User: The target is a minor tail protein from unclassified Caudoviricetes.

Target sequence: MTTLSEIRTALAQTIKEGVDKPLHVYETVEEVANAPCIMIEPFRADYEGAFQRGMHTWEMYVFVLASRAPGSATGQKLLDQMVSGSGPNSVVQILDANPKLGGLHGVDDAACYGMKGYGGSFEWAKVAHVGAILQVRVLIDPDA

Starting minibinder: SELFKKVLKQEFKNLEEFMKFIKSQDPSLDPDDFNEIVKLRQAYHAYKTGKREFVEEQLEELEELLKKKQ

Backbone model:
């Protein structure tokens, strides 16, 4: 059965490969050294499958951080692109184009279904960032 | 803190259960605020990995964040 670690890695790689800028992946905010970056955290999982044809449902938070350089909108532009429902660098569109997360075993579908926390400011290691949280659902066939 | 003691008495299956518990103790928690969710996640991760001194520190930082917005 597909593990959380496999889901996290495949989701991060799919997003990273779909964005046209170098995108760093970190496990924790304390590790953040470079922007733009993402961190992926499972929010909940549903193993009952009553409404998903027996599939396990993973709801994942994808934290997106972009640099907020003084006098520059470059980080804001990339963040706006990533949270948009379509267009270049849209995570919704990236996942629509690769819903199997590059062919990870057991993945039935992955889709970005929401966004929240837009425009949140975060400072780490004296570097200001702007962020948002993308909500991603991953359906896993437990028998695959 | 009292929150720390209560957290140690609970089991949480995921971030959602942890967030719901914290919100039940402090209704000012905004589940749509980026900074609050980042701090919540830091505390949950410390709890999940069993680093008790770190859990107390992270919960104190979260409580401070929630207090300042009031």
């Amino acid at each position: 059965m597909t593990t959380l670690s496999e889901i996290r890695t495949a989701l991060a790689q799919t997003i990273k490969e779909g964005v046209d800028k170098p995108l760093h992946v970190y496990e924790t905010v304390e590790e953040v050294a470079n922007a733009p970056c993402i961190m992926i955290e499972p929010f909940r999982a549903d193993y009952e499958g009553a409404f998903q044809r027996g599939m396990h449902t993973w709801e994942m938070y994808v934290f997106v951080l972009a640099s907020r350089a003084p006098g520059s909108a470059t980080g804001q532009k990339l963040l706006d692109q990533m949270v948009s429902g379509s267009g270049p660098n849209s995570v919704v569109q990236i996942l629509d184009a690769n819903p199997k997360l590059g062919g990870l075993h057991g993945v039935d579908d992955a889709a970005c279904y929401g966004m929240k926390g837009y425009g949140g400011s975060f400072e780490w290691a004296k570097v200001a960032h702007v962020g948002a949280i993308l909500q991603v659902r991953v359906l896993i066939d437990p028998d695959a | 803190s009292e929150l720390f003691k209560k957290v140690l008495k609970q089991e949480f299956k995921n971030l959602e259960e942890f967030m719901k518990f914290i919100k039940s103790q402090d209704p000012s928690l905004d589940p749509d605020d980026f900074n609050e969710i980042v701090k919540l996640r830091q505390a949950y991760h410390a709890y999940k990995t069993g680093k008790r001194e770190f859990v107390e520190e992270q919960l104190e930082e979260l409580e401070e964040l929630l207090k300042k917005k009031q």

All structures and binding effects here are a model's plausible predictions, not measurements.

What do the binder edits Met19→Glu, Phe34→Met and Asn35→Lys do?

Reply: They are predicted to be severely damaging, leaving no reliable binding mode. Originally, Met19 in helix 2 touches target Phe43. In helix 3, Phe34 nestles among target Phe63, Leu65 and Ile133, while Asn35 hydrogen-bonds to the backbone of target Ser121. Lost hydrophobic packing may matter, but no edit is isolated.

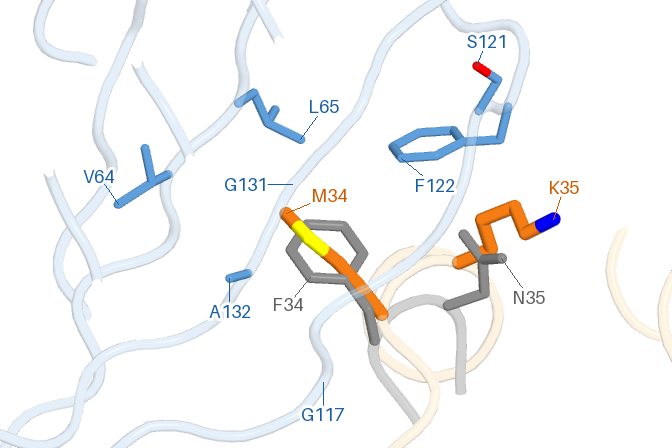
Phe34→Met and Asn35→Lys near target Leu65 and Ser121, with old side chains gray, new ones orange and the target blue. Each close-up shows one of several predicted models, with close polar atoms joined by dashes; only those that persist from model to model count as bonds in the text.

User: What about Asp32→Glu and Gln42→His?

Reply: The predicted effect is negative. The longer acid at loop position 32 keeps the salt bridge to target Lys116. His42 in helix 3 still touches target Val29 but loses the hydrogen bond to target Glu30, a possible cost.

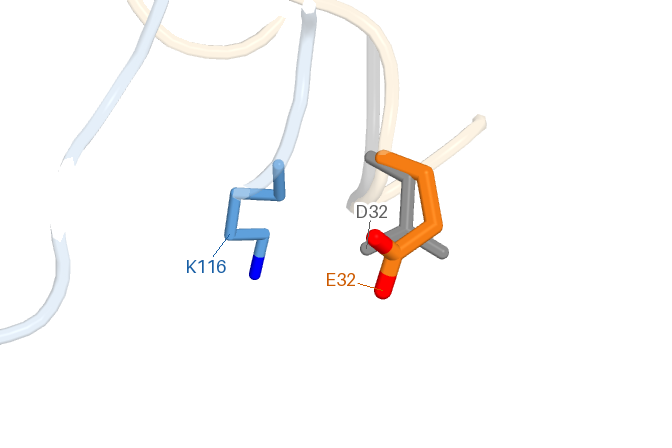
Asp32→Glu beside target Lys116.

User: And Leu15→Tyr with Arg41→Tyr?

Reply: This trial is far inferior by the score, with no dependable placement. Leu15 in helix 2 normally meets target Phe43 through both packing and a backbone hydrogen bond, and Arg41 in helix 3 pairs with target Glu41. Bulky rings may fit poorly at either site.

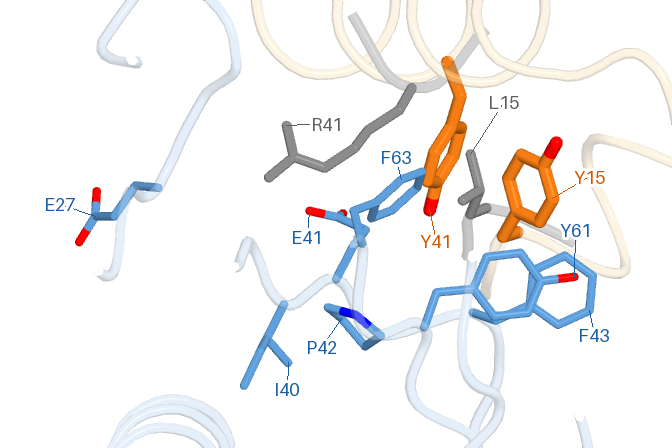
Leu15→Tyr and Arg41→Tyr overlaid on the earlier pose, near target Glu41 and Phe43.

User: How do Leu15→Gln and Lys48→Tyr fare?

Reply: They are predicted to destabilize the complex greatly, and its arrangement becomes uncertain. Lys48 in helix 3 only grazes target Glu41, so I suspect the polar glutamine replacing leucine against target Phe43.

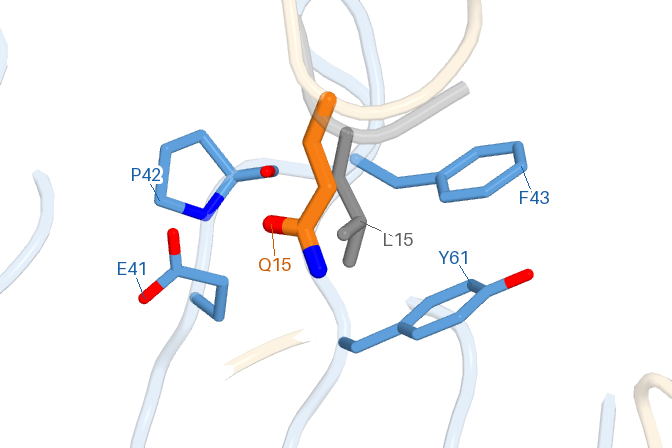
Leu15→Gln overlaid on the earlier pose, near target Phe43.

User: Next, Leu15→Met, Met19→Ser and Phe54→Tyr?

Reply: The predicted effect is strongly negative, with no trustworthy docking. Phe54 in helix 4 merely brushes target Glu30. The other edits both alter packing against target Phe43, perhaps the larger disturbance.

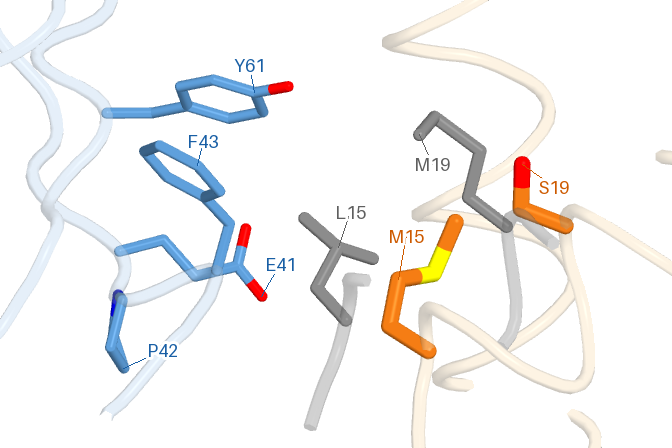
Leu15→Met and Met19→Ser near target Phe43.

User: What does Val38→Leu do?

Reply: It is predicted to be advantageous and enters the parent sequence, the best design so far. This helix 3 residue keeps touching target Phe63 and now reaches target Val29, suggesting that the longer side chain fills spare hydrophobic space.

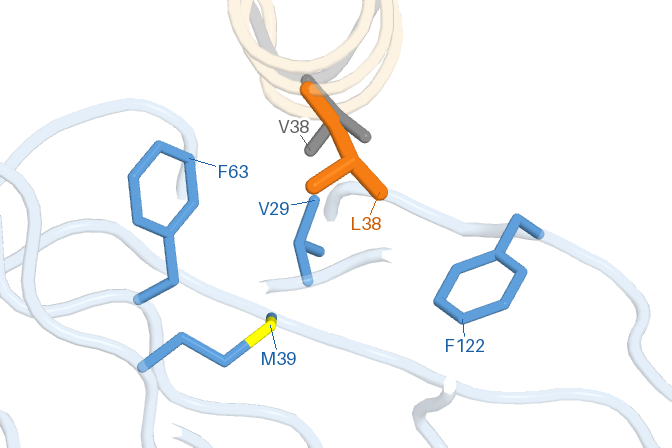
Val38→Leu between target Val29 and Phe63.

User: And Leu15→Ile with Met19→Tyr?

Reply: The pair is far inferior by the score and finds no convincing pose. Both positions face target Phe43 in the parent sequence. Isoleucine preserves hydrophobicity but branches nearer the backbone, and tyrosine adds bulk, so shape may be the problem.

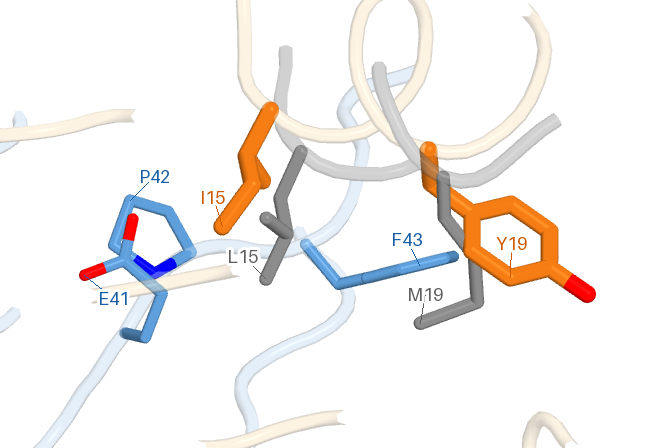
Leu15→Ile and Met19→Tyr near target Phe43.

User: What about Glu16→Gln and Leu38→Ala?

Reply: They are predicted to be very damaging, leaving the binder's position unresolved. Glutamine lacks the charge that pairs Glu16, in helix 2, with target Arg44. Alanine probably cannot span target Val29 and Phe63 as leucine does.

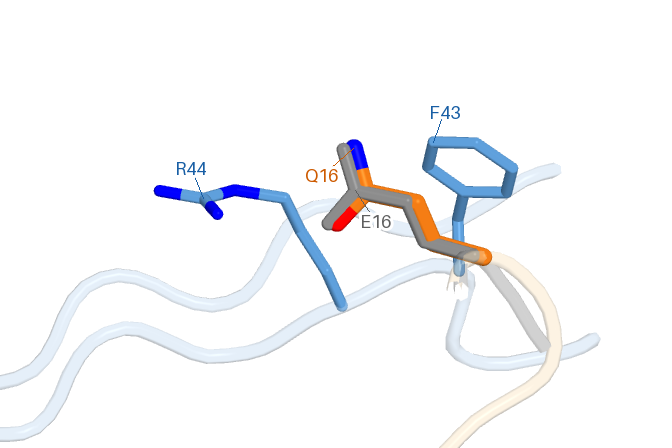
Glu16→Gln beside target Phe43 and Arg44.

User: How about Leu15→Tyr, Glu16→Ser and Ile37→Thr?

Reply: These are predicted to destabilize the complex severely, with no credible pose. Besides altering the residues facing target Phe43 and Arg44, they put a hydroxyl where Ile37, in helix 3, rests against target Tyr61, Phe63 and Ile133. That largely nonpolar patch may suit threonine poorly.

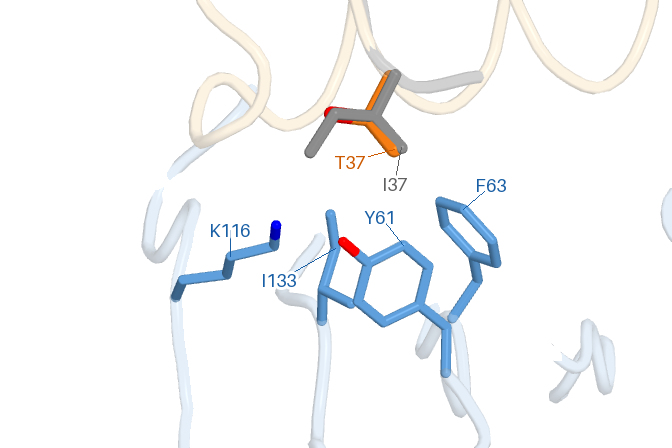
Ile37→Thr near target Tyr61, Phe63 and Ile133.

User: And Glu16→Leu, Asn35→Tyr and Gln42→Phe?

Reply: The predicted effect is heavily negative, and the placement is unreliable. Larger or greasier residues replace polar ones that contact target Arg44, Ser121 and Val29, respectively. Which change matters most is unclear.

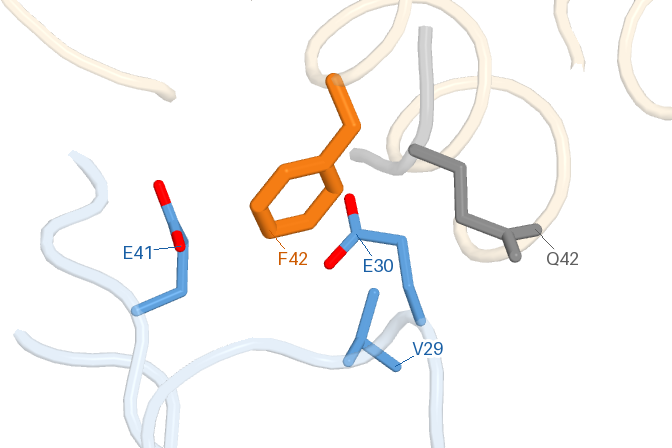
Gln42→Phe overlaid on the earlier pose, near target Val29 and Glu30.

User: What happens with Phe34→Asn and Arg41→Met?

Reply: The design is inferior by the score. Asn34 touches target Gly117 and Gly120 but abandons the hydrophobic side chains around them. Met41 keeps packing but loses the salt bridge to target Glu41, which binder Lys48 picks up. The vacated hydrophobic site seems the likelier cost.

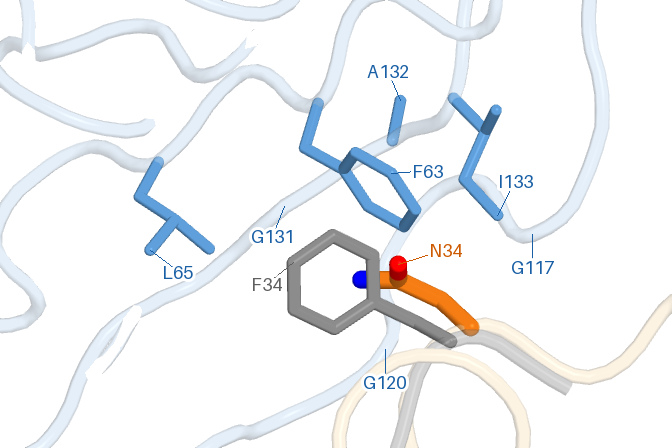
Phe34→Asn near target Phe63, Leu65 and Ile133.

User: Next, Gln42→Glu and Val55→Leu?

Reply: They are predicted to stabilize the complex, and both join the parent sequence. Glu42 adds a hydrogen bond to the backbone of target Val29, perhaps outweighing repulsion from target Glu30. Position 55 in helix 4 makes no lasting target contact before or after.

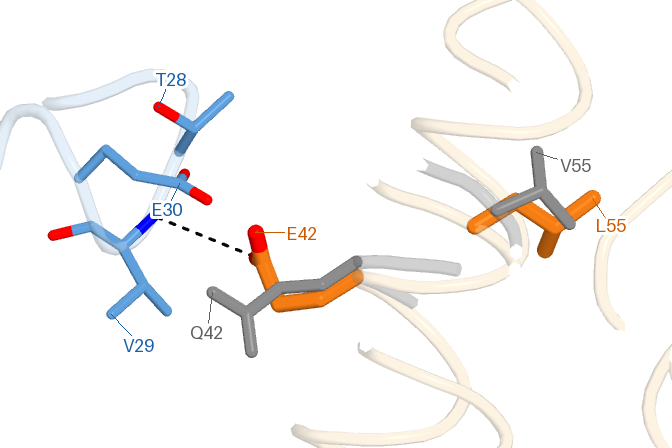
Gln42→Glu and Val55→Leu, with target Val29 and Glu30.

User: What about His45→Arg and Phe54→Lys?

Reply: The predicted effect is positive, so both carry forward. Where His45 in helix 3 had no stable contact, arginine forms salt bridges with target Glu27 and Glu41, despite nearby target Arg8. Lys54 trades packing on target Glu30 for a salt bridge. Positive charge appears to suit this acidic area.

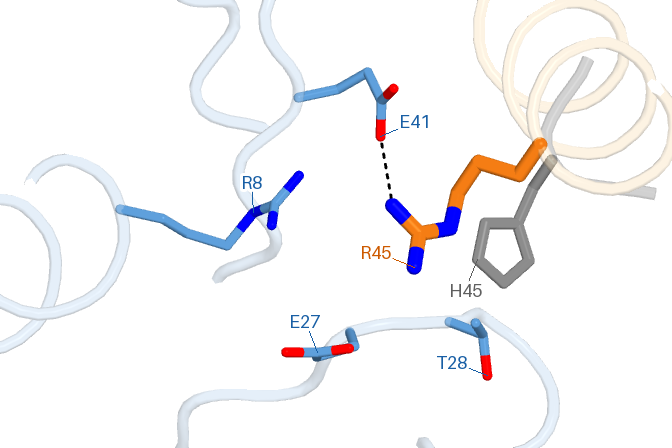
His45→Arg among target Arg8, Glu27 and Glu41.

User: And Asp32→Glu, Phe34→Tyr and Arg45→Lys?

Reply: This trial is much inferior by the score. Glu32 retains its pairing with target Lys116. Tyr34 keeps the ring's packing and hydrogen-bonds to the backbone of target Val64, while Lys45 holds target Glu27 but loses target Glu41. That loss, or the cost of burying a hydroxyl, might contribute, though the contacts hardly explain so large a drop.

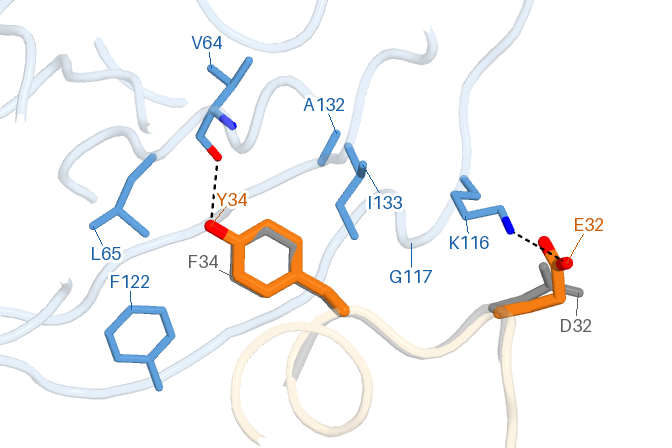
Phe34→Tyr and Asp32→Glu near target Val64 and Lys116.

User: What does reverting Glu42→Gln do?

Reply: It is predicted to be damaging. Either residue touches target Val29, although binder Leu38 now loses its own contact there. Glutamate is favored in this setting, but the contacts do not clearly show why.

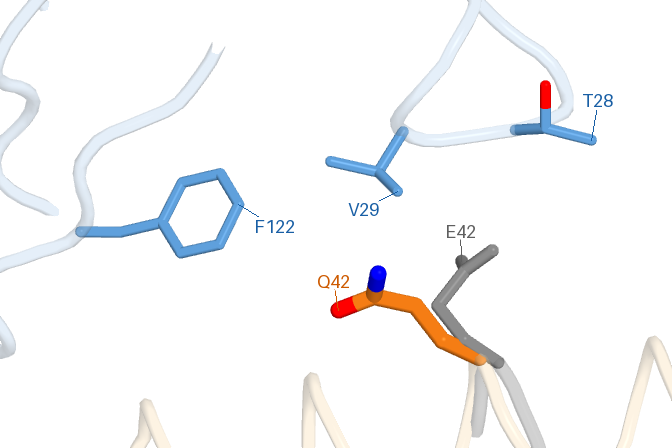
Glu42→Gln near target Thr28 and Val29.

User: How do Ser28→Leu, Ile37→Val and Gln58→Tyr fare?

Reply: The result is superior by the score and becomes the parent sequence. Loop position 28 stays clear of the target, and the smaller Val37 keeps isoleucine's partners. Tyr58 in helix 4 reaches target Glu30 with a hydrogen bond that glutamine lacked, a plausible source of the gain.

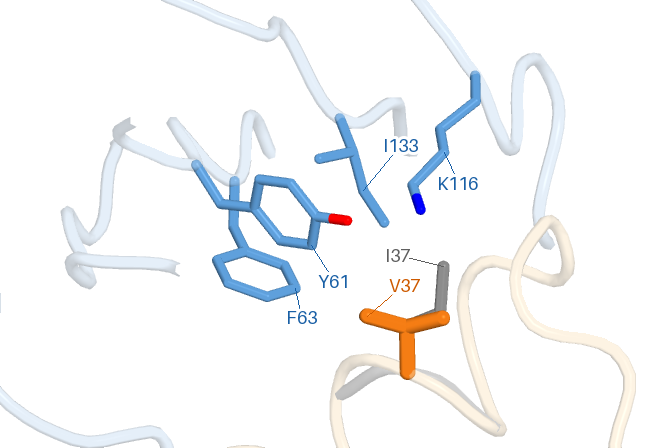
Ile37→Val against target Tyr61, Phe63 and Ile133.

User: And Glu16→Met, Phe34→Met and Leu38→Ile?

Reply: They are predicted to destabilize the complex substantially. Met16 keeps its backbone hydrogen bond but loses the salt bridge to target Arg44. Met34 misses target Leu65, Ile38 misses target Val29, and binder Asn35 releases target Ser121. These losses may add up.

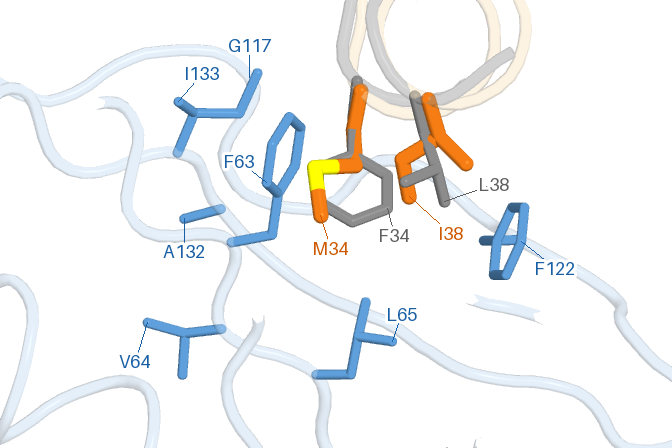
Phe34→Met and Leu38→Ile near target Phe63, Leu65 and Phe122.

User: What about Met19→Glu, Lys39→Phe and Arg41→Ala?

Reply: Together they are predicted to be advantageous, and all are kept. Phe39 in helix 3 packs against target Phe122, where lysine had no consistent contact, and binder Tyr58 gains target Val29 as Leu38 loses it. Glu19 only skims target Phe43. Ala41 still touches target Phe63 but gives up target Glu27 and Glu41. New aromatic packing may compensate, and neither Met19 nor Arg41 appears essential here.

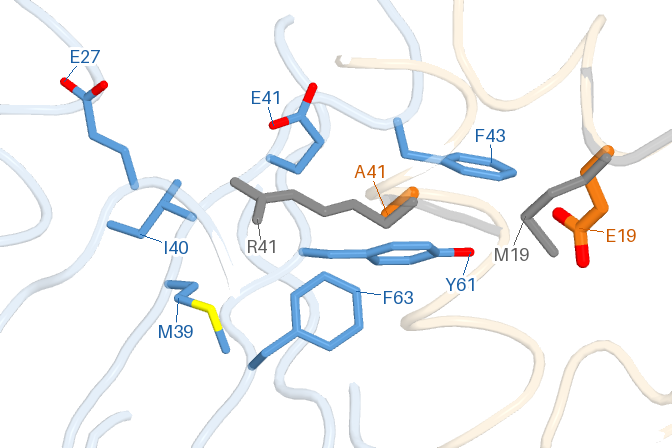
Arg41→Ala and Met19→Glu near target Glu41, Phe43 and Phe63.

User: And Glu16→Gln with Glu19→Gln?

Reply: They are predicted to be tolerated, with about the same result, so the parent sequence stays. Gln16 replaces the salt bridge to target Arg44 with a hydrogen bond, and Gln19 packs against target Phe43. This suggests that Leu38→Ala drove the earlier drop involving Gln16, although the background differs.

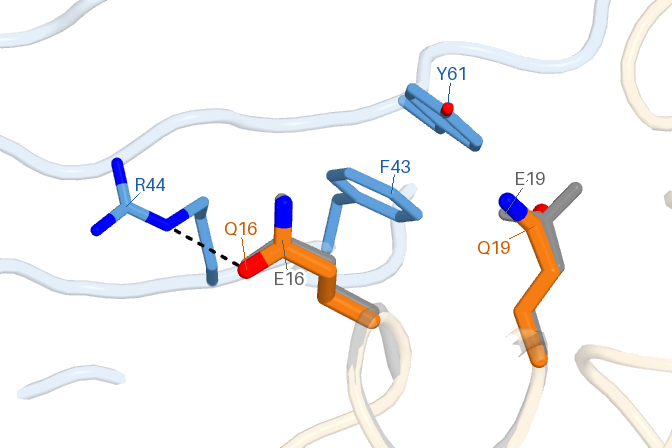
Glu16→Gln and Glu19→Gln beside target Phe43 and Arg44.

User: Which design is best overall?

Reply: The one that gained Glu19, Phe39 and Ala41 is far superior to the start by the score, with a confidently predicted interface.

Final sequence: SELFKKVLKQEFKNLEEFEKFIKSQDPLLDPDDFNEVLFLAEAYRAYKTGKREKLEEYLEELEELLKKKQ

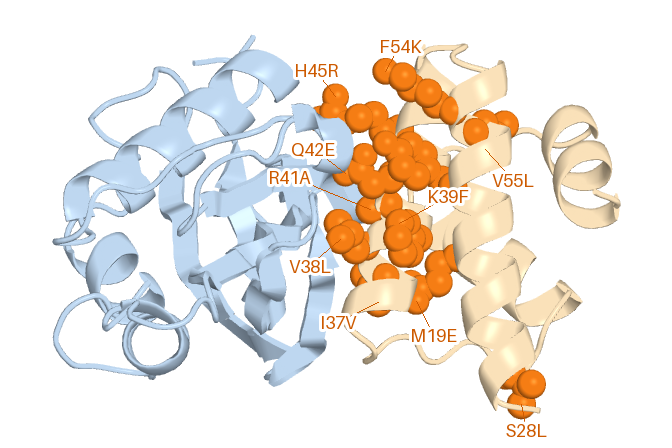
The final complex, with the target pale blue, the binder pale orange and side chains changed from the start as orange spheres.

User: What does this target want from a binder?

Reply: The predictions favor a hydrophobic face on binder helix 3: Phe34 among target Phe63, Leu65 and Ile133, valine or isoleucine at 37, leucine at 38 against target Phe63, and probably Phe39 against target Phe122.

On one flank, they favor binder Leu15 and either glutamate or glutamine at 16, bonding to the backbone of target Phe43, with residue 16 also engaging target Arg44. On the other, they favor binder Glu42 beside target Val29, Arg45 facing target Glu41, and Lys54 and Tyr58 facing target Glu30.

They disfavor replacing binder Leu15 or Phe34, lengthening Asp32, shrinking Leu38, or removing polarity at 16. Those warnings rest on combined edits, and only the preferences for Leu38 over valine and Glu42 over glutamine come from isolated changes.